Editing a minibinder against a Rheinheimera Aha1-like domain

The target, an Activator of Hsp90 ATPase homologue 1/2-like C-terminal domain-containing protein from Rheinheimera: MPHQTILLEVSHCFEFDAGIVFDCWLDEHRAGRWMFATPTGKLQQIDIDARVGGRYKMIEHRNGVDVLHTGEYHLIDRPQQLLFSFSTESDSPEPDLVRILITPMPFGCELTLRHQMSAQWQPHQQKIVEGWTNVLVGLSAELNRSGGANSLD

The starting binder, 68 residues long: MEKLEYEGEPRYEGKEYELVIYDDRVELYIGENVTVYKSLADFLRKIKREDPELSRVIMYALKPYLMF

Co-folded model of the target and the binder:
Amino acid sequence: MPHQTILLEVSHCFEFDAGIVFDCWLDEHRAGRWMFATPTGKLQQIDIDARVGGRYKMIEHRNGVDVLHTGEYHLIDRPQQLLFSFSTESDSPEPDLVRILITPMPFGCELTLRHQMSAQWQPHQQKIVEGWTNVLVGLSAELNRSGGANSLD
Amino acid sequence: MEKLEYEGEPRYEGKEYELVIYDDRVELYIGENVTVYKSLADFLRKIKREDPELSRVIMYALKPYLMF
């Protein structure tokens, strides 16, 4: 029901073209280094089927626990918009929705992430915002290490 | 994982539960009953085996801590 959801928003500016930033979200060979990666975690599995109706799956082993991130791509509108479902369980009855919006800027782009989830998570809202902020900072670090070399538009 | 205290869990089968996570143990409270586990990993492994439905509820409640 619509009144039982909340919408979280995080923004981050990048000194790279929108296409370069967008492609990092769908790049199976790069994503494991920045997306949901923890300093001491061990990547166990990463699969990205980057098409509408395709699914992604990432498993990182952390402190004796396998942590799953999985979902389905609902919209892939390069380089402006990506919409996907998001869950830490395979059969979540009410998966979250995450929308990535990328706006070009004179010297890069601004990424706005919107995460729709059950209102039951409202007490944890600040922790979730902090988590996404760290993910986007990690993306900046990954791009700075690589210089954005792998994007061809 | 850092030492943390997690309380106010969603209801499970009409019962309230509280999960408290310490660096050296995990405590699960269901009503007046407490069960102690040696670690989060030990807890998740055992609860998945012993009560798969509670395991699913707890994994979902841990979402903010496992999401990132």

The site on the target includes a helical stretch from Q120 to V135, strand residues such as R62, V65, H69, F86 and H115, and loop residues such as F36, T40, N63, G64 and T88. Every structure and binding outcome here comes from computation, and none has been measured. Each round edits the baseline, the best design so far. At first that is the starting binder, which cannot be placed on the target with confidence.

1. Q: Would the Y22F variant bind the target more weakly than the baseline, or more strongly? A: More strongly, by prediction. The edit removes a hydroxyl from the binder's second strand and keeps the ring. The binder now settles into a pose in which F22 grazes target N63, though so light a contact hardly explains the gain. Y22F enters the baseline.

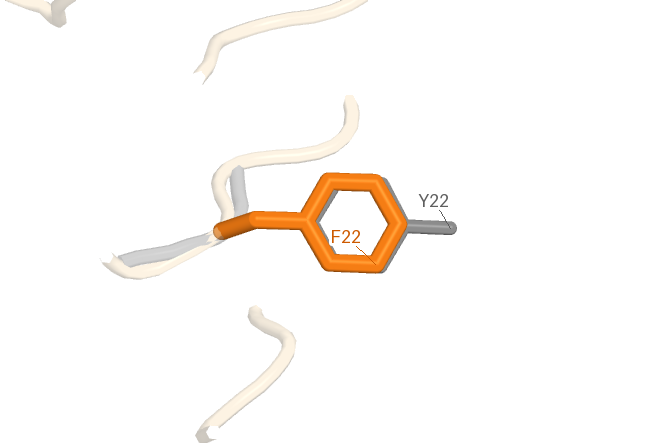
Y22F, with the old binder laid onto the new pose and no target residue near enough to draw; close-ups show the old side chain in gray, the new in orange and target residues in blue. Only one of the repeated predictions is pictured each time, with dashes for its possible hydrogen bonds; the text counts only contacts that most of the models share.

2. Q: A quick check on L66S: gain, loss or wash? A: A predicted wash. In the binder's second helix, L66 only brushes target R62, V67, H69 and T88, and the small, polar serine still reaches all but R62. Elsewhere, binder A41 comes to rest on target G64. The leucine's bulk seems to contribute little, and the baseline stands.

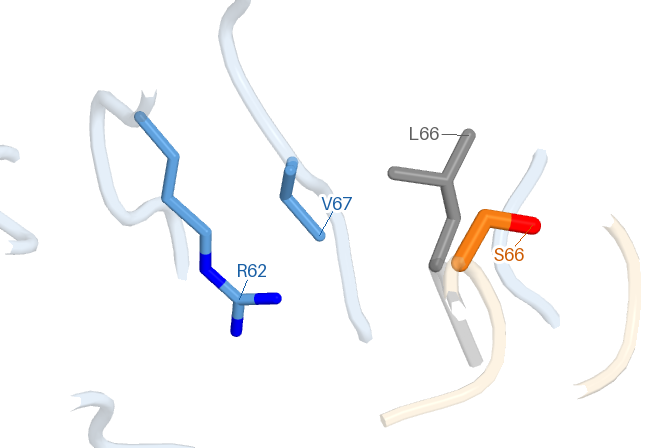
L66S beside target R62 and V67.

3. Q: Is predicted binding gained or reduced with F68W? A: Reduced. F68, the binder's last residue, nestles among target F36, I128, G131, W132 and V135, while its backbone hydrogen-bonds to target R62. With tryptophan, the binder has no reliable pose. The larger double ring may suit this hydrophobic pocket less well, and F68 stays.

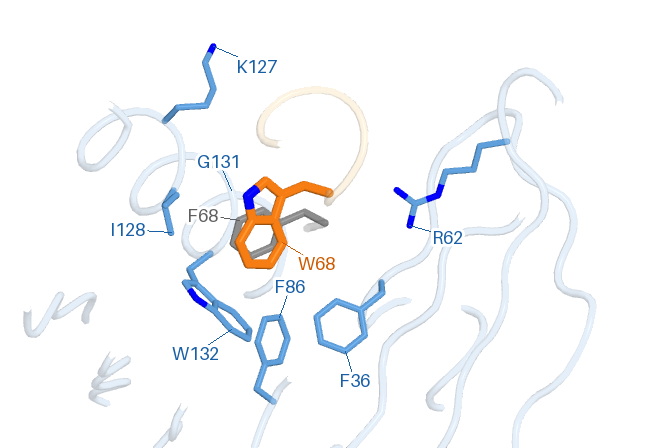
F68W with target F36, R62, I128, G131 and W132.

4. Q: Would P10G weaken binding or strengthen it? A: Strengthen it greatly, according to the prediction. Neither residue at this position in the binder's first strand keeps steady contact with the target. Yet the backbones of binder F22, L40 and A41 all gain hydrogen bonds to target N63. Proline restricts the backbone and lacks an amide hydrogen, so replacing it may let the strand relax and the binder seat better. P10G is carried forward.

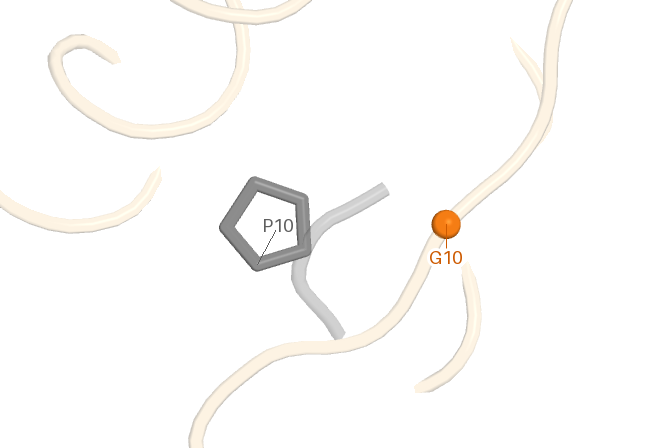
P10G, with the old binder laid onto the new pose and no target residue within drawing range.

5. Q: S39A together with M67F: gain, loss or wash? A: A large predicted loss. Binder loop residue 39 gives up its faint touch on target N63. In the second helix, F67 keeps methionine's backbone bond to target H69 and its packing on F86, but trades H115 and I128 for T88. Binder Y60 gains packing on target Q120, while binder F22 and L40 lose their bonds to N63. A rigid ring may fit worse than flexible methionine, but either edit could be responsible. Both are dropped.

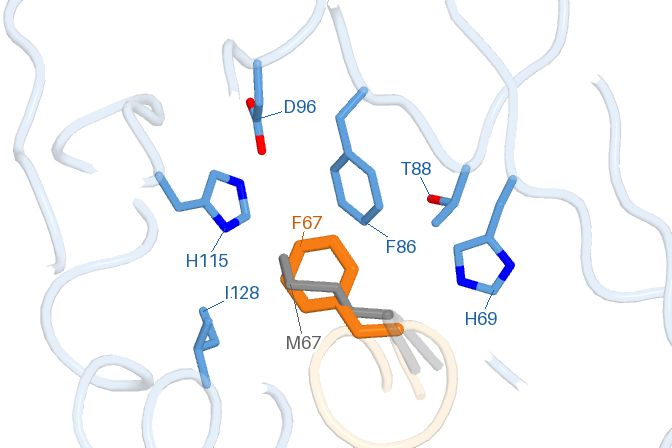
M67F among target H69, F86, T88, H115 and I128.

6. Q: Does S39N gain or reduce predicted binding? A: It gains. Serine barely reaches target N63, whereas asparagine lies against it, and binder E5 picks up a hydrogen bond to the same residue. A slightly longer, neutral polar side chain seems to suit the surroundings of this target amide. S39N joins the baseline.

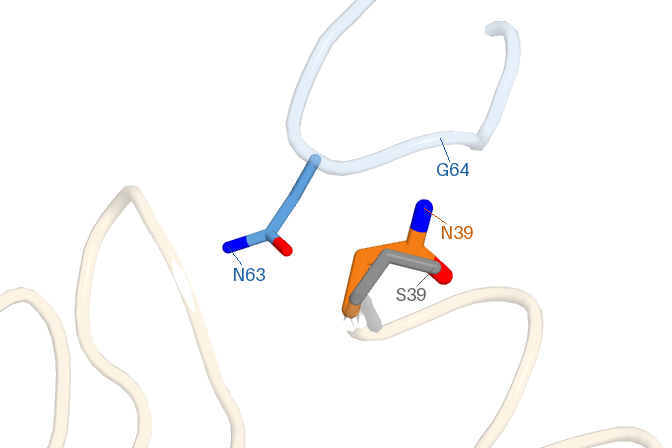
S39N next to target N63 and G64.

7. Q: Would the E2S variant bind more weakly or more strongly? A: Probably neither; the predictions are roughly equal. Position 2 lies in the loop at the binder's N-terminus, where neither glutamate nor serine has a lasting target contact. The negative charge appears dispensable, and the baseline keeps E2.

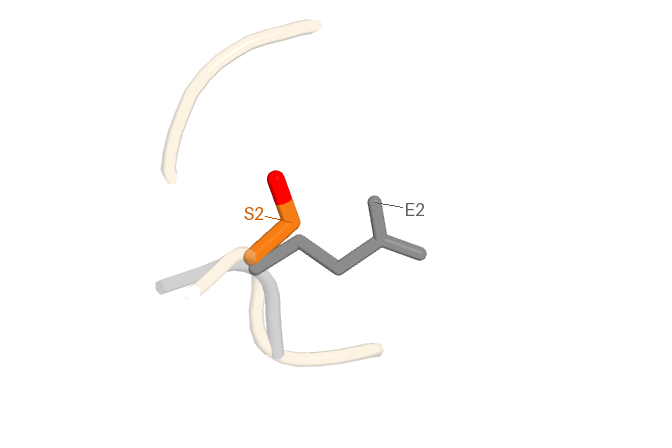
E2S, with no target residue close enough to show.

8. Q: What of K3R with F68W: gain, loss or wash? A: A large loss in predicted binding. In the N-terminal loop, R3 skims target T40 as well as the P39 that lysine touches. W68 holds the backbone bond to target R62 and most of the pocket contacts, but misses F36. Binder Y65 gains a backbone bond to R62, while binder P64 leaves target I128 and binder M67 leaves target H115. Round 3 makes tryptophan the likelier cause, although K3R is not tested alone. Neither is kept.

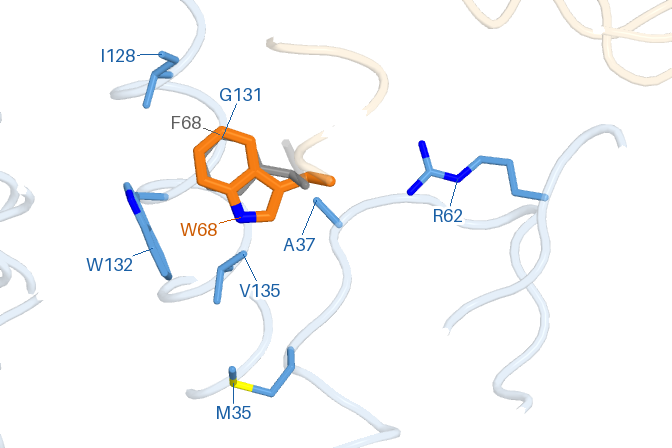
F68W with target R62, I128, G131, W132 and V135.

9. Q: Is predicted binding gained or reduced with F43L and L62I? A: Gained. These positions, in the binder's first and second helices, have no steady target contact before or after. Elsewhere, binder Y6 now packs on target K127, the backbone of binder E7 bonds to K127, and binder K63 hydrogen-bonds to target T88. Binder K63 and P64 lose their packing on target H124 and I128, respectively. The hydrophobic swaps may adjust how the helices sit, though their shares cannot be separated. Both enter the baseline.

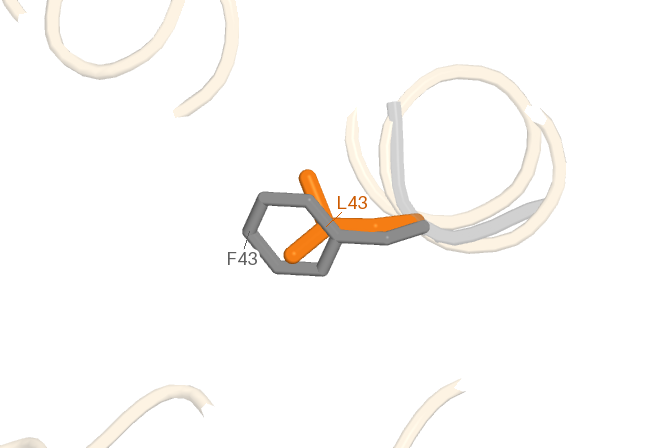
F43L, with no target residue near enough to appear.

10. Q: Would N39R make a weaker binder or a stronger one? A: Weaker, the prediction says. Arginine packs on target N63 as asparagine does, and binder K63 regains target H124, so the contacts do not explain the decline. A long, positively charged side chain may suit this loop less well than a compact amide. N39 stays.

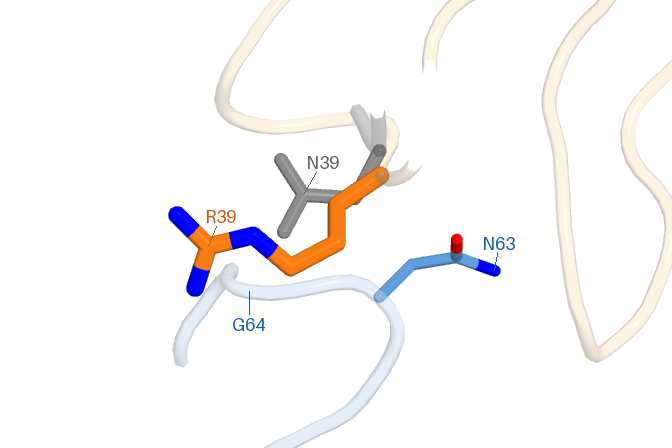
N39R beside target N63 and G64.

11. Q: A check on Y6A with D23N: gain, loss or wash? A: A predicted loss. In the first strand, alanine gives up tyrosine's packing on target K127. Binder loop residue 23 lightly touches target T40 and N63 with or without its charge. The missing ring is the more visible change, but the pair does not isolate it. The baseline is unchanged.

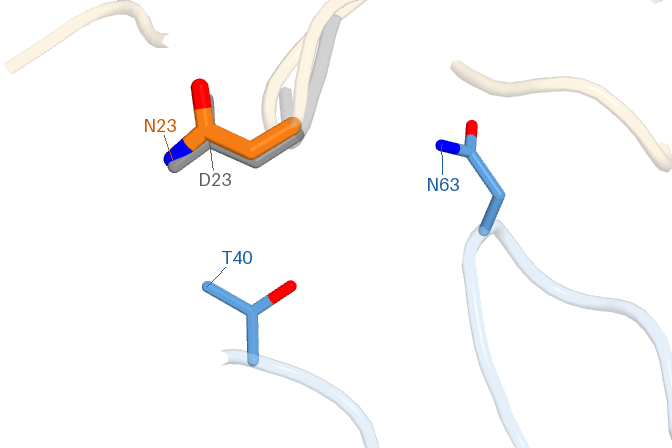
D23N near target T40 and N63.

12. Q: Is binding gained or reduced with A41G? A: Neither; it is predicted to be about the same. In the first helix, glycine loses alanine's packing on target G64 but keeps the backbone-to-backbone hydrogen bond with target N63. That bond needs no side chain, which may be why the methyl group is expendable. The baseline retains A41.

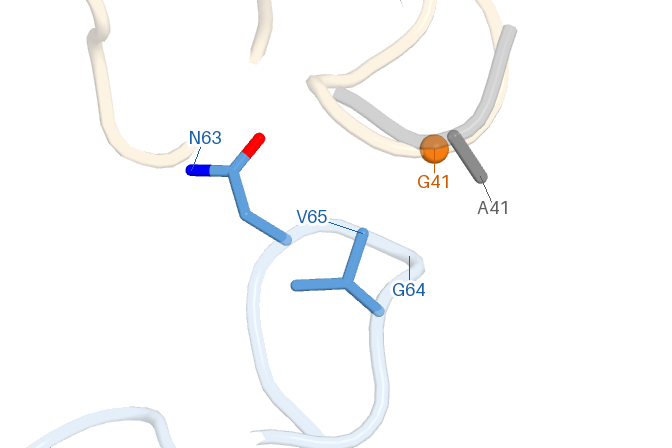
A41G against target N63, G64 and V65.

13. Q: Would a variant with Y60F and A61H bind more weakly or more strongly? A: More weakly, as modelled. Both sit in the second helix. F60 keeps the contacts with target W121 and H124 and adds P123, but without a hydroxyl it cannot hydrogen-bond to the backbone of target Q120. Position 61 just grazes H124 either way. The lost bond is a plausible cause, though the bulkier histidine may contribute. Both are set aside.

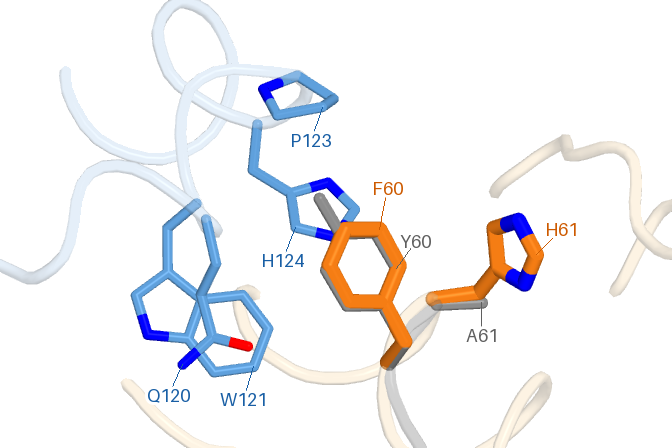
Y60F and A61H with target Q120, W121, P123 and H124.

14. Q: F22N plus P64H: gain, loss or wash? A: A loss, by prediction. N22 preserves the backbone bond to target N63. In the second helix, proline packs on target H124 and K127, but histidine only on K127. Binder Y6 and E7 let go of K127, and binder K63 loses its bond to target T88. New contacts, from binder K3 to target T40 and binder A61 and K63 to target H124, apparently do not compensate. Either edit could shift the fit, and neither is kept.

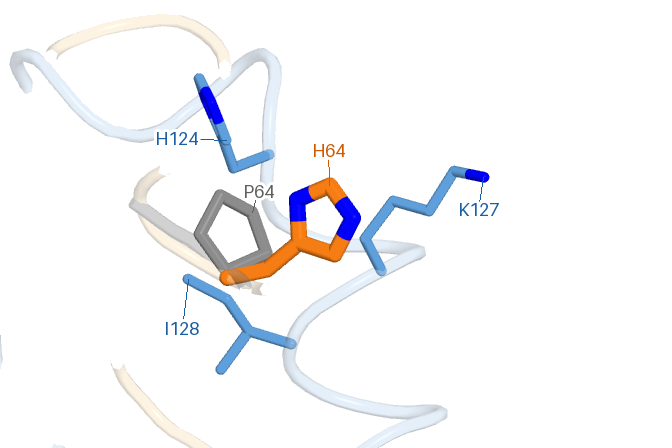
P64H with target H124, K127 and I128.

15. Q: Does L40R gain or reduce predicted binding? A: It reduces it sharply. L40, in the first helix, packs on target N63 and V65 and hydrogen-bonds to N63 through its backbone. Arginine holds none of these contacts. Binder E5 also loses its bond to target T40, and binder Y6 and E7 come off target K127. A long, charged side chain probably cannot replace leucine against the nonpolar valine, unsettling the wider interface. L40 remains.

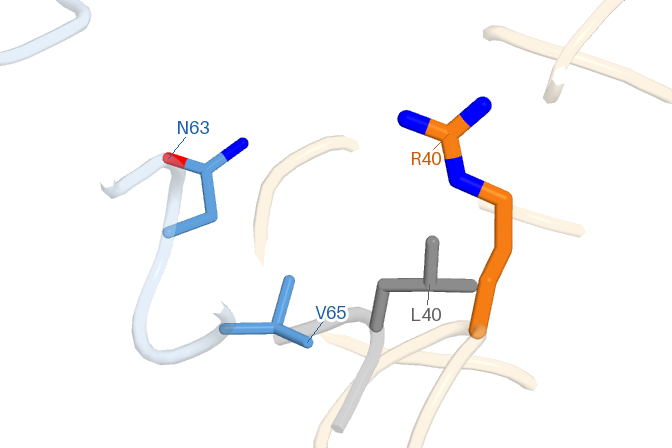
L40R by target N63 and V65.

16. Q: Would the Y6L variant bind more weakly or more strongly? A: Far more weakly, in the prediction. Like alanine in round 11, leucine fails to keep the packing on target K127. Binder E5 also loses its bonds to target T40 and N63, and binder F22 its bond to N63. Tyrosine's flat ring may lie along the lysine's carbon chain in a way neither aliphatic residue can. Y6 is retained.

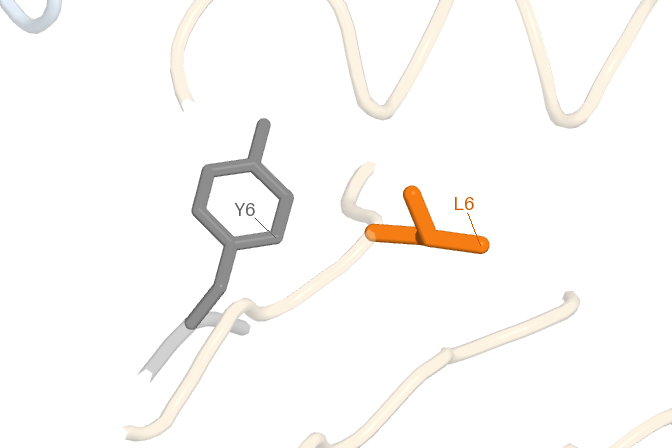
Y6L, with the old binder laid onto the new pose and no target residue close enough to draw.

17. Q: And F68R: gain, loss or wash? A: A computed loss. Arginine keeps the backbone bond to target R62 but forfeits all the packing on F36, I128, G131, W132 and V135, even as binder P64 regains target I128. Taken with the tryptophan results, this suggests a pocket that prefers a nonpolar group of phenylalanine's size. The baseline keeps F68.

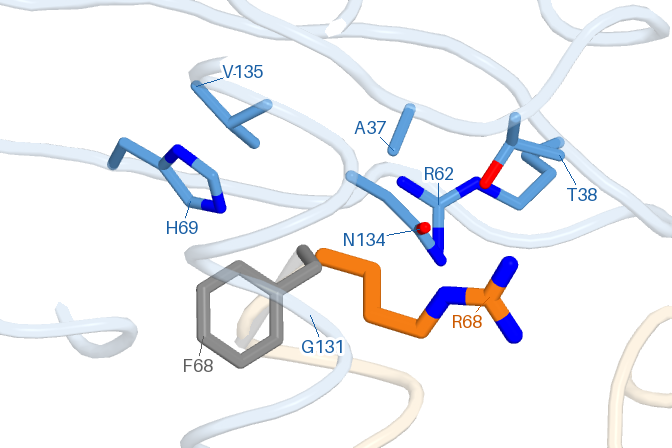
F68R with target T38, R62, H69, G131 and V135.

18. Q: Is binding gained or reduced with K3V? A: Neither; the prediction is essentially unchanged. Valine loses lysine's glancing contact with target P39, which suggests that this contact and the charge matter little. K3 stays in the baseline.

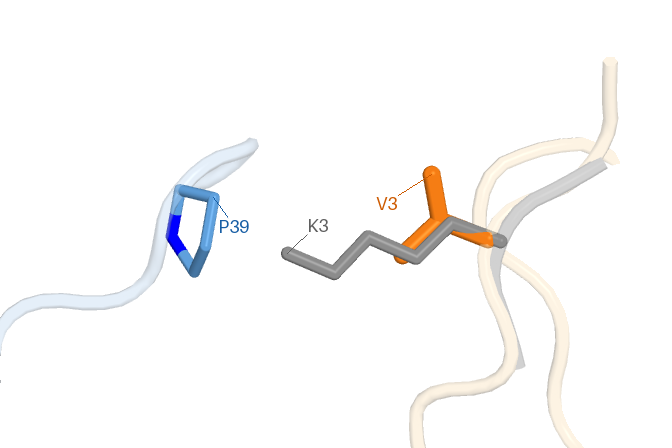
K3V near target P39.

The best design overall is the baseline from round 9, carrying P10G, Y22F, S39N, F43L and L62I. It has a confidently modelled interface and is predicted to bind far better than the start.

Its sequence: MEKLEYEGEGRYEGKEYELVIFDDRVELYIGENVTVYKNLADLLRKIKREDPELSRVIMYAIKPYLMF

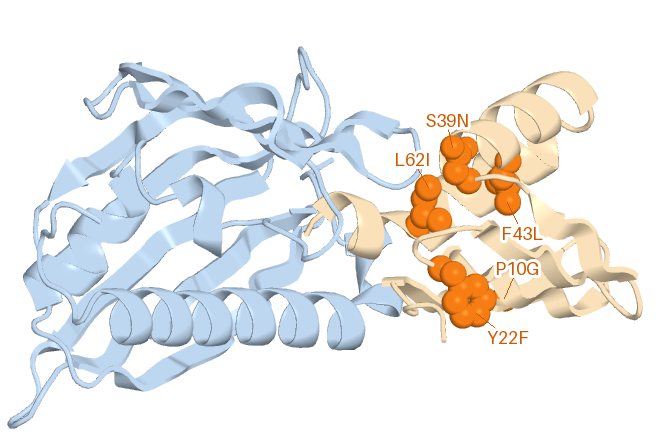
The final complex, with the target in pale blue, the binder in pale orange and the side chains that differ from the start as orange spheres.

What does this target want from a binder? Around target N63, the predictions favor hydrogen bonds from binder E5 and the backbones of F22, L40 and A41, with a compact amide at position 39 and leucine at 40 to pack on target V65. In the hydrophobic pocket by target F36 and W132, they favor phenylalanine at 68. Against target K127, they favor tyrosine at 6, alongside the backbone bond from E7.

In the binder's second helix, the favored design has Y60 bonding to target Q120, K63 bonding to target T88, P64 against target H124 and K127, and M67 against target F86, H115 and I128. These preferences are less certain, since positions 60, 64 and 67 are only edited in pairs and K63 is never edited. Positions with little or no target contact also matter: the predictions favor glycine at 10, phenylalanine at 22, and L43 with I62. Positions 2, 3, 41 and 66 tolerate the smaller residues tried.

The predictions argue against arginine at binder positions 39, 40 and 68, tryptophan at 68, proline at 10, and giving up the aromatic ring at 6.